# Varying a minibinder against a YCII-related domain protein

The target, a YCII-related domain-containing protein from Pseudomonadota: MQFMLIFNETATDFEQRVNPATAPAYWDAWTAYIGAMGQAGVIVHGNGLQEPHHGTQVQIRDGKRVIHDGPYADSKEHLGGYFVIEVPGLDQALEWAARSPNATTGTTEVRPVLVMTPST

The starting minibinder, 92 residues long: MSKEEKKKIQLEFFKKNQKKFEKKFREAGVSDEDIKELFEGLEELLKEAAESAEIYQHMPVFLVFLANKGQKPEAVDALKDVIHQIAEAPNQ

Computed backbone of the complex, before any changes:
């Protein structure tokens, strides 16, 4: 079964990426986590994303483009990255989600992937 | 040792051992095309990064590259080992 792990990070989490005092430990934790997933052979696809201030938001309102630079203003957490994983079921996906470095400070969402070919 | 000296040692170490590292990834099941792309990325990193922390900070990018190519755990082990050897080359 395929699930998307959606890693939401706080502003403090994103600050740790670039602060010289915390960045080595921050990236070591992600390296260990991604390495463990790779060793288990569960990764289908994924990427880390740049900090939320690099993002741009687009809406269409009354047929016109509405552009907002930066993060969604009313959220305390923002998308930091994702993986699609292949595991036997939800319990295994939740175990991987709980191990993510951001799970203790932010939130890791688990979302089942839409299947292309229903199986019996 | 200066940052420029460390960069030179690490890049020369990578170039000197490149065939050995290619063999390691090939034995881990990585295709020659994927090895070439991986090694182009490693070479570009080593032109910019000098400190071990800077090199290790890019580990997730290379892990995701391997994962997106469907690589096996052996390739992850090979990557960790190769990065470690390059990062620590100035200390040898």

The site centers on a helical stretch of the target that includes Pro24, Trp27, Asp28, Thr31, Ile34, Gly35, Gly38 and Gln39. Target residues Val18, Ile43 and Phe83 add further hydrophobic surface.

All structures and effects described here come from a structure prediction model, with no binding measurements behind them. Each round edits the baseline, meaning the best design so far, and is compared with it.

## Round 1: Gln57 to Ile, Val64 to Arg

Changing Gln57 to Ile and Val64 to Arg, both in binder helix 3, is predicted to impair binding. Neither this variant nor the starting design can be placed reliably on the target, so contacts cannot explain the loss. The start remains the baseline.

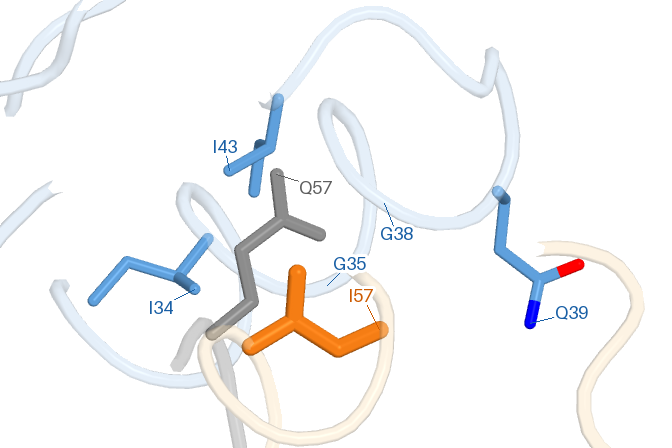
Gln57 to Ile, with the old side chain gray, the new one orange, and target residues Ile34, Gly35, Gly38, Gln39 and Ile43 blue. Only one of the repeated predictions is pictured each time, with dashes for its possible hydrogen bonds; a bond that most other predictions lack is treated as absent in the text.

## Round 2: Met59 to Gln, Lys80 to Met

With Met59 to Gln in helix 3 and Lys80 to Met in helix 4, computed binding goes up. The binder now takes a defined position: Gln59 rests against target Thr31, while Met80 grazes target Thr31, Gly35 and Gln39. Either edit could be responsible, and both are carried forward.

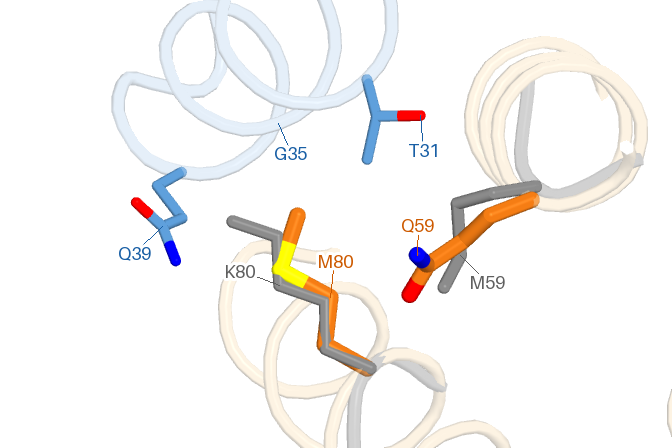
Met59 to Gln and Lys80 to Met, with target Thr31, Gly35 and Gln39.

## Round 3: Gln57 to Glu, Asn68 to Lys

Two helix 3 edits, Gln57 to Glu and Asn68 to Lys, bring a large predicted loss. In the baseline, Gln57 lies against target Ala23, Pro24 and Trp27, while Asn68 contacts target His45 and hydrogen-bonds to the backbone of target Gly46. The variant has no dependable placement. A charge may be costly at either spot, but the two effects cannot be separated. Both edits are dropped.

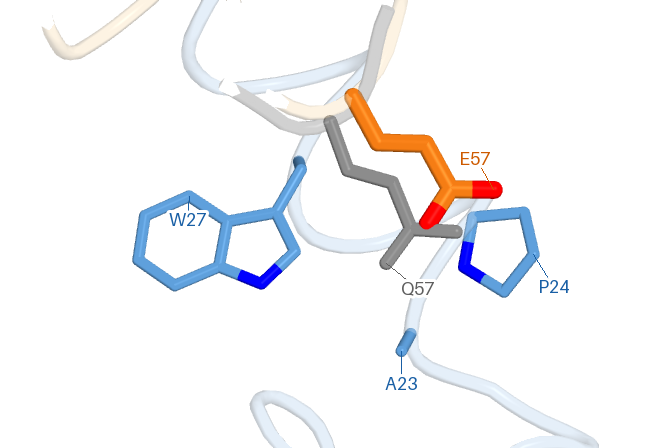
Gln57 to Glu, with target Ala23, Pro24 and Trp27.

## Round 4: Val64 to Met

Val64 to Met, in helix 3, is predicted to improve binding greatly. Valine contacts only target Phe83, whereas the longer, flexible methionine also reaches target Ile34 and Ile43, probably filling this hydrophobic patch better.

The binder shifts as well. Its Ala53 now meets target Val18, and its Tyr56 meets target Pro24 and Trp27. In exchange, binder Pro60, Ala67 and Asn68 lose their packing against target Thr31, Ile43 and His45, respectively. Met64 joins the baseline.

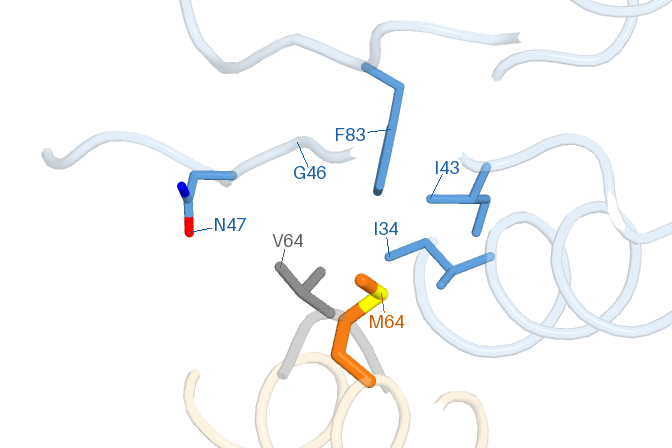
Val64 to Met, with target Ile34, Ile43, Gly46, Asn47 and Phe83.

## Round 5: Phe39 to Ile, Pro73 to Glu

Predicted binding is reduced by Phe39 to Ile in helix 2 together with Pro73 to Glu in helix 4. Binder position 39 has no lasting target contact with either side chain, so any effect there is presumably indirect. Pro73 sits against target Gln39, which glutamate only brushes, and binder His84 loses its contact with target Pro24. Either edit may contribute, and neither is kept.

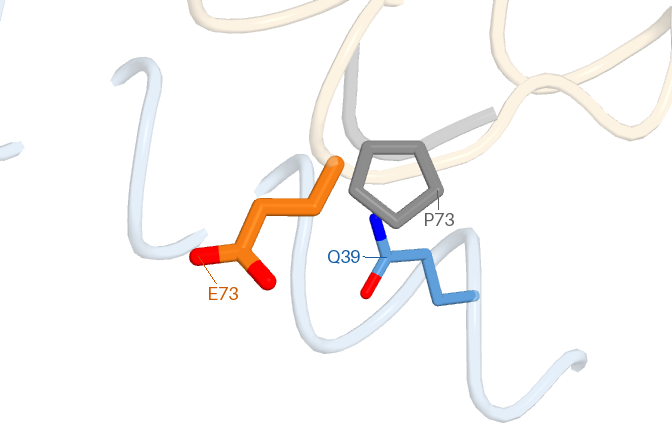
Pro73 to Glu, with target Gln39.

## Round 6: Gln71 to Met

Computed binding goes down sharply with Gln71 to Met, in a binder loop. Glutamine only skims target Gly35, Gly38 and Gln39, and methionine skims Gly38 alone, so local contacts explain little. The binder moves, however. It gains contacts with target Thr31, Ile43 and Asn47 but loses those made by its own Ala53 and Tyr56, apparently a poor trade. Gln71 stays.

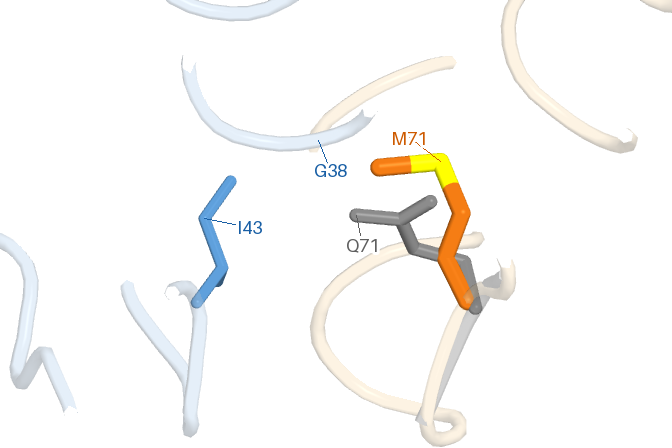
Gln71 to Met, with target Gly38 and Ile43.

## Round 7: Val76 to Phe

Val76 to Phe, in helix 4, gives a large predicted loss. Valine lightly touches target Thr31, Gly35 and Gln39, while phenylalanine settles on target Gly38 in a shifted pose. Binder Ala67 reaches target Ile43 and binder Asn68 hydrogen-bonds to target Gly46 and Asn47, but the Ala53 and Tyr56 contacts vanish again. In this sequence, the ring seems to fit only by displacing the binder. Val76 is retained.

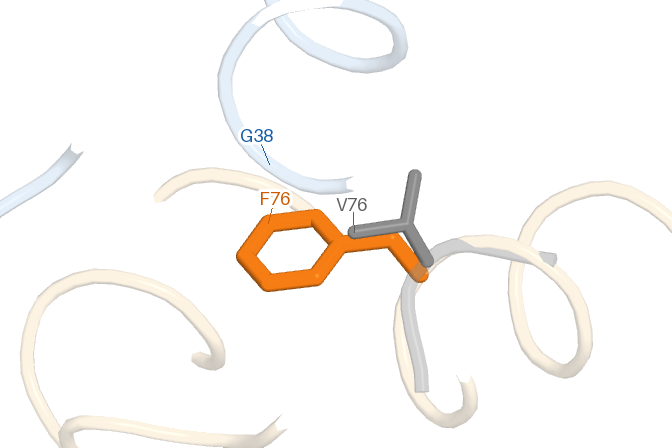
Val76 to Phe, with target Gly38.

## Round 8: Leu63 to Ala

Leu63 to Ala, in helix 3, gives a predicted gain. Leucine contacts target Thr31 and Ile34, and alanine keeps only Ile34. Yet binder Val76 now packs against target Thr31 and Gly35, which it previously just grazed. Trimming one side chain plausibly lets the neighboring helix seat more closely. Ala63 enters the baseline.

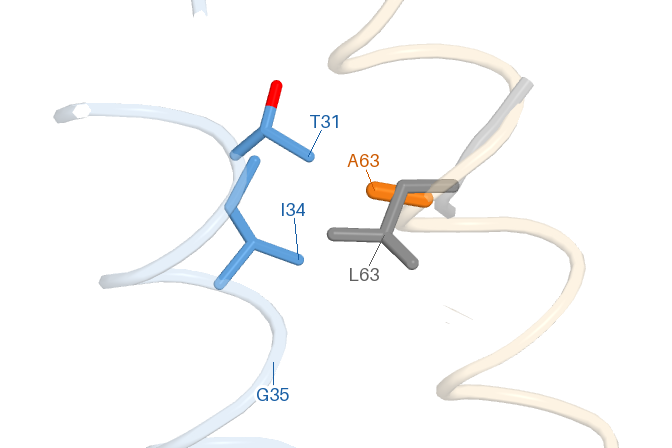
Leu63 to Ala, with target Thr31, Ile34 and Gly35.

## Round 9: Pro60 to Thr

When Pro60 in helix 3 changes to Thr, computed binding goes down. Proline lies against target Trp27, and threonine touches target Trp30 and Ile34 as well, so lost contacts are not the explanation. A hydroxyl may be poorly suited to these nonpolar neighbors, or proline may shape the helix usefully. The baseline keeps Pro60.

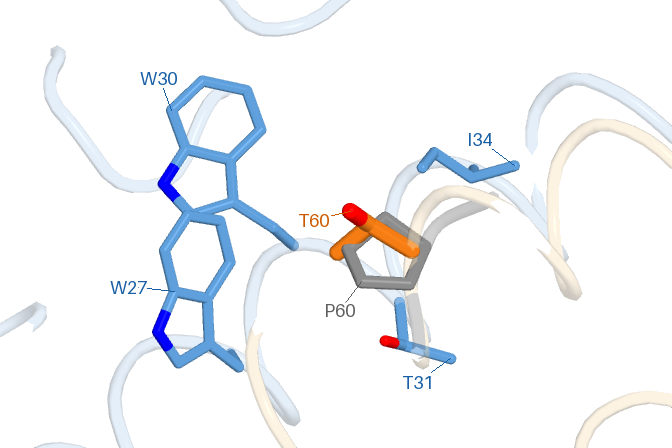
Pro60 to Thr, with target Trp27, Trp30, Thr31 and Ile34.

## Round 10: Tyr56 to His

Tyr56 to His, in helix 3, is predicted to impair binding severely. Histidine still contacts target Pro24 and Trp27, but binder Ala53 comes away from target Val18. The smaller, more polar ring probably covers the two target rings less well, loosening this part of the helix. The edit is discarded.

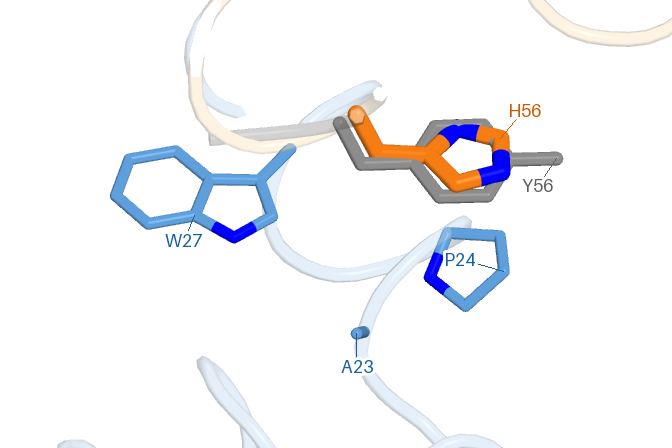
Tyr56 to His, with target Ala23, Pro24 and Trp27.

## Round 11: Ala63 to Leu, Val76 to Met

Combining Ala63 to Leu with Val76 to Met leaves predicted binding much reduced. Leu63 keeps the contact with target Ile34, but Met76 gives up valine's packing against target Thr31 and Gly35 for a glancing touch of Gly38. The binder shifts toward target His45 and Gly46, and its Ala53 and Tyr56 contacts disappear. This resembles round 7, which also pairs Leu63 with a larger residue at 76. Neither edit is kept.

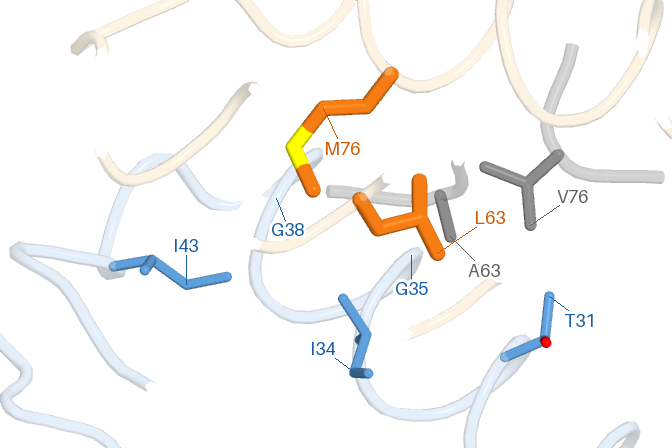
Ala63 to Leu and Val76 to Met, with target Thr31, Ile34, Gly35, Gly38 and Ile43.

## Round 12: Tyr56 to Pro, Pro73 to His

Tyr56 to Pro with Pro73 to His produces a large predicted loss. Pro56 holds target Trp27 but not Pro24, and binder Ala53 loses target Val18. His73 hydrogen-bonds to target Gln39 through both backbone and side chain, where proline simply packed. Round 10 makes position 56 the likelier cause, though this pair cannot establish that. The baseline stands.

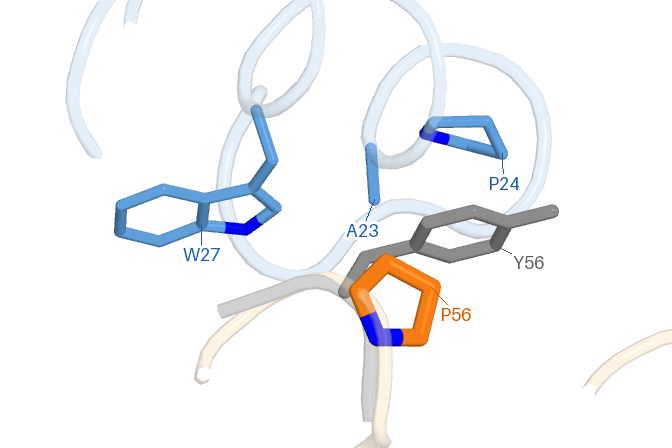
Tyr56 to Pro, with target Ala23, Pro24 and Trp27.

## Round 13: Gln59 to Asp

With Gln59 to Asp, in helix 3, computed binding falls steeply. In the baseline, glutamine hydrogen-bonds to target Asp28 and Thr31. Aspartate preserves the packing against Thr31, but loses the hydrogen bonds and puts a negative charge near Asp28. Repulsion probably compounds the missing bonds. Gln59 remains.

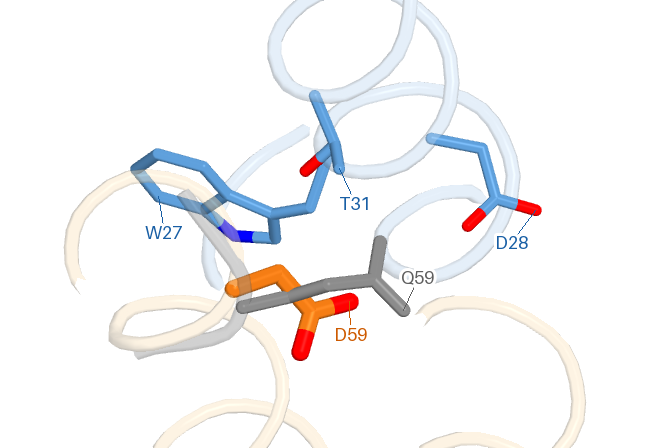
Gln59 to Asp, with target Trp27, Asp28 and Thr31.

## Round 14: Tyr56 to Glu

Tyr56 to Glu strongly reduces predicted binding. Glutamate touches target Trp27 but loses Pro24, and the contact between binder Ala53 and target Val18 goes too. A flexible, charged side chain seems a poor substitute for a broad ring on this nonpolar surface. Tyr56 is kept.

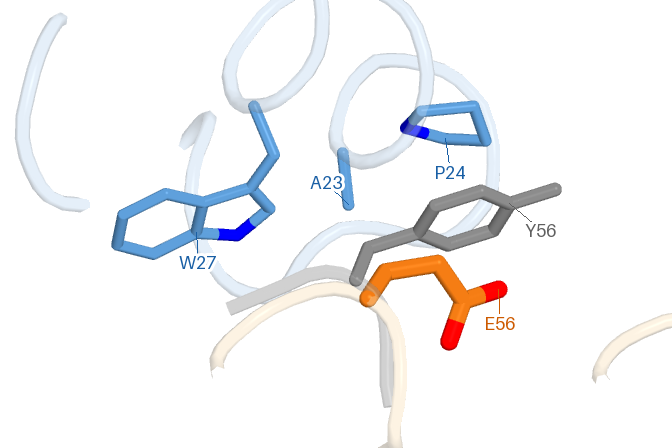
Tyr56 to Glu, with target Ala23, Pro24 and Trp27.

## Round 15: Pro73 to Ile

After Pro73 to Ile, in helix 4, predicted binding is essentially unchanged. Isoleucine maintains the packing against target Gln39 and adds target Gly35. Its backbone, which unlike proline's has an amide hydrogen, also hydrogen-bonds to Gln39. These extra contacts bring no evident benefit, so the baseline keeps proline.

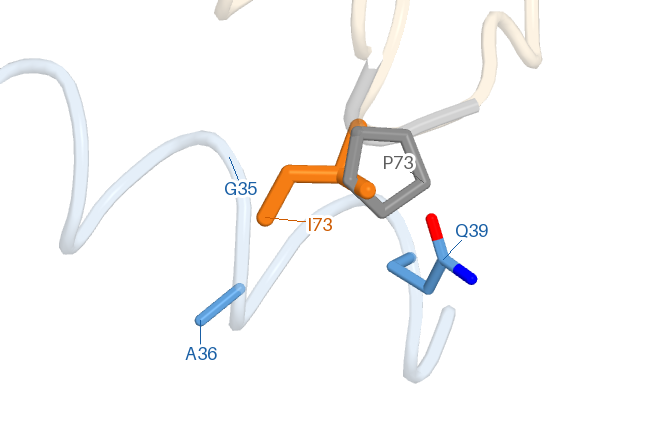
Pro73 to Ile, with target Gly35, Ala36 and Gln39.

## Round 16: Ala53 to Gly

Ala53 to Gly, in helix 3, is predicted to impair binding. Alanine's methyl group rests on target Val18, and glycine makes no persistent contact. The result suggests that this small contact matters, although glycine may also make the helix less stable. Ala53 stays.

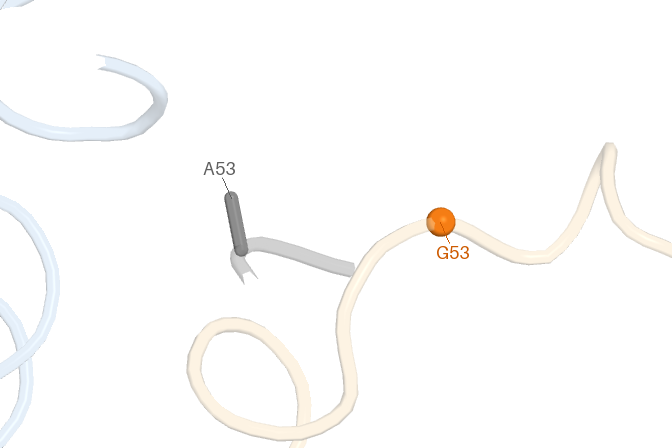
Ala53 to Gly, with no target residue close enough to be drawn.

## Round 17: Pro73 to Ile, Val76 to Phe

Pairing Pro73 to Ile with Val76 to Phe leaves computed binding about level. Ile73 repeats its round 15 contacts. Phe76 covers target Thr31 and Gly35, as valine does, and adds Ile34, while binder Gln59 gains a hydrogen bond to the backbone of target Trp27.

The phenylalanine that is so costly in round 7 is tolerated here. Ala63 may leave room that Leu63 does not, though Ile73 could also help. With no clear gain, the baseline is unchanged.

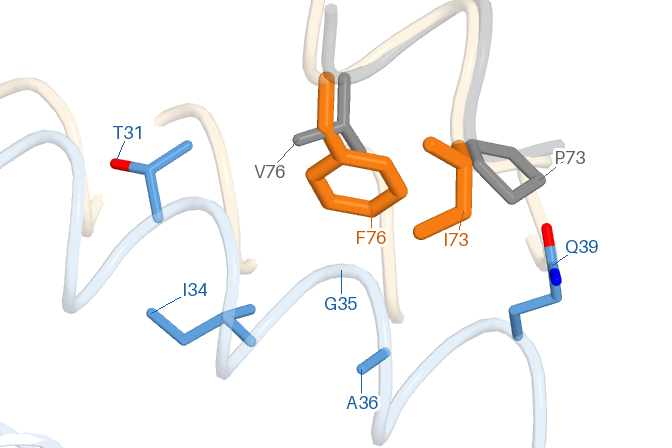
Pro73 to Ile and Val76 to Phe, with target Thr31, Ile34, Gly35, Ala36 and Gln39.

## Round 18: Tyr56 to Asn

Tyr56 to Asn brings a large predicted loss. Like proline and glutamate, asparagine retains target Trp27 but misses Pro24, and binder Ala53 again leaves target Val18. It is probably too short and polar to span both target rings. The edit is dropped.

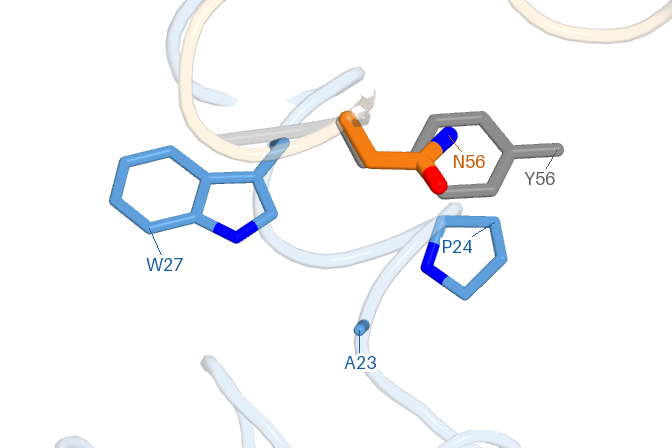
Tyr56 to Asn, with target Ala23, Pro24 and Trp27.

## Round 19: Tyr56 to Phe

With Tyr56 to Phe, predicted binding stays about the same. Phenylalanine lies against target Pro24 and Trp27 just as tyrosine does. The two differ only by a hydroxyl, so the six-membered aromatic ring appears to be what matters. The baseline retains Tyr56.

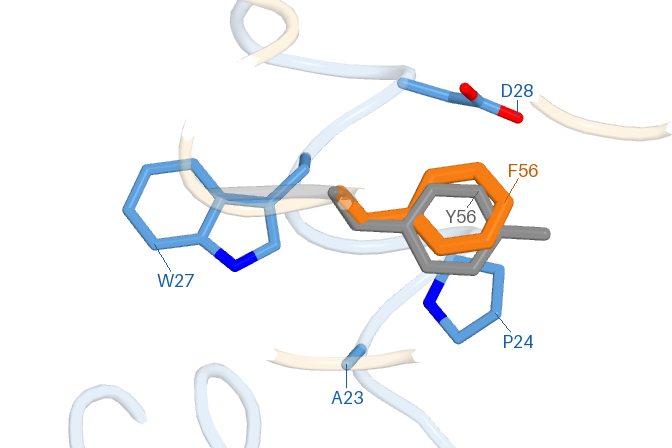
Tyr56 to Phe, with target Ala23, Pro24, Trp27 and Asp28.

## The resulting design

The best design is the one from round 8, which carries Met59 to Gln, Leu63 to Ala, Val64 to Met and Lys80 to Met. Its predicted binding is greatly improved over the start, and its interface is modelled with confidence.

Its sequence: MSKEEKKKIQLEFFKKNQKKFEKKFREAGVSDEDIKELFEGLEELLKEAAESAEIYQHQPVFAMFLANKGQKPEAVDALMDVIHQIAEAPNQ

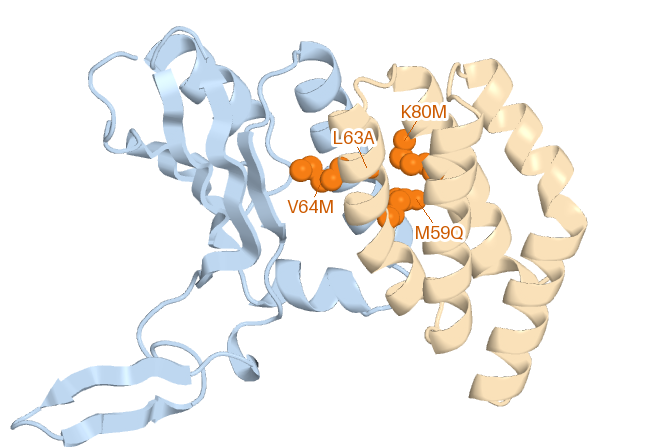
The whole final complex, with the target pale blue, the binder pale orange, and side chains that differ from the start as orange spheres.

## What this target wants from a binder

The predictions favor a largely nonpolar face on binder helix 3, anchored at two points. Position 56 is best served by Tyr or Phe against target Pro24 and Trp27, and position 64 by a long hydrophobic residue such as Met that reaches target Ile34, Ile43 and Phe83. Around these, they favor Ala53 on target Val18, Pro60 on target Trp27 and a small Ala63 beside target Ile34. Gln59 supplies neutral hydrogen bonding to target Asp28 and Thr31. Gln57 also contacts target Trp27, but is never varied alone.

Helix 4 completes the interface, with Val76 on target Thr31 and Gly35, Met80 on target Asp28 and Thr31, and His84 on target Pro24. Binder position 73 accepts Pro or Ile beside target Gln39.

In the binder, the predictions disfavor His, Glu or Asn at 56, a negative charge at 59, Gly at 53, Thr at 60, Met at 71, and bulky residues at both 63 and 76. Added contacts alone do not ensure a predicted gain, and every variant that gives up the Ala53 and Tyr56 contacts for others elsewhere fares far worse.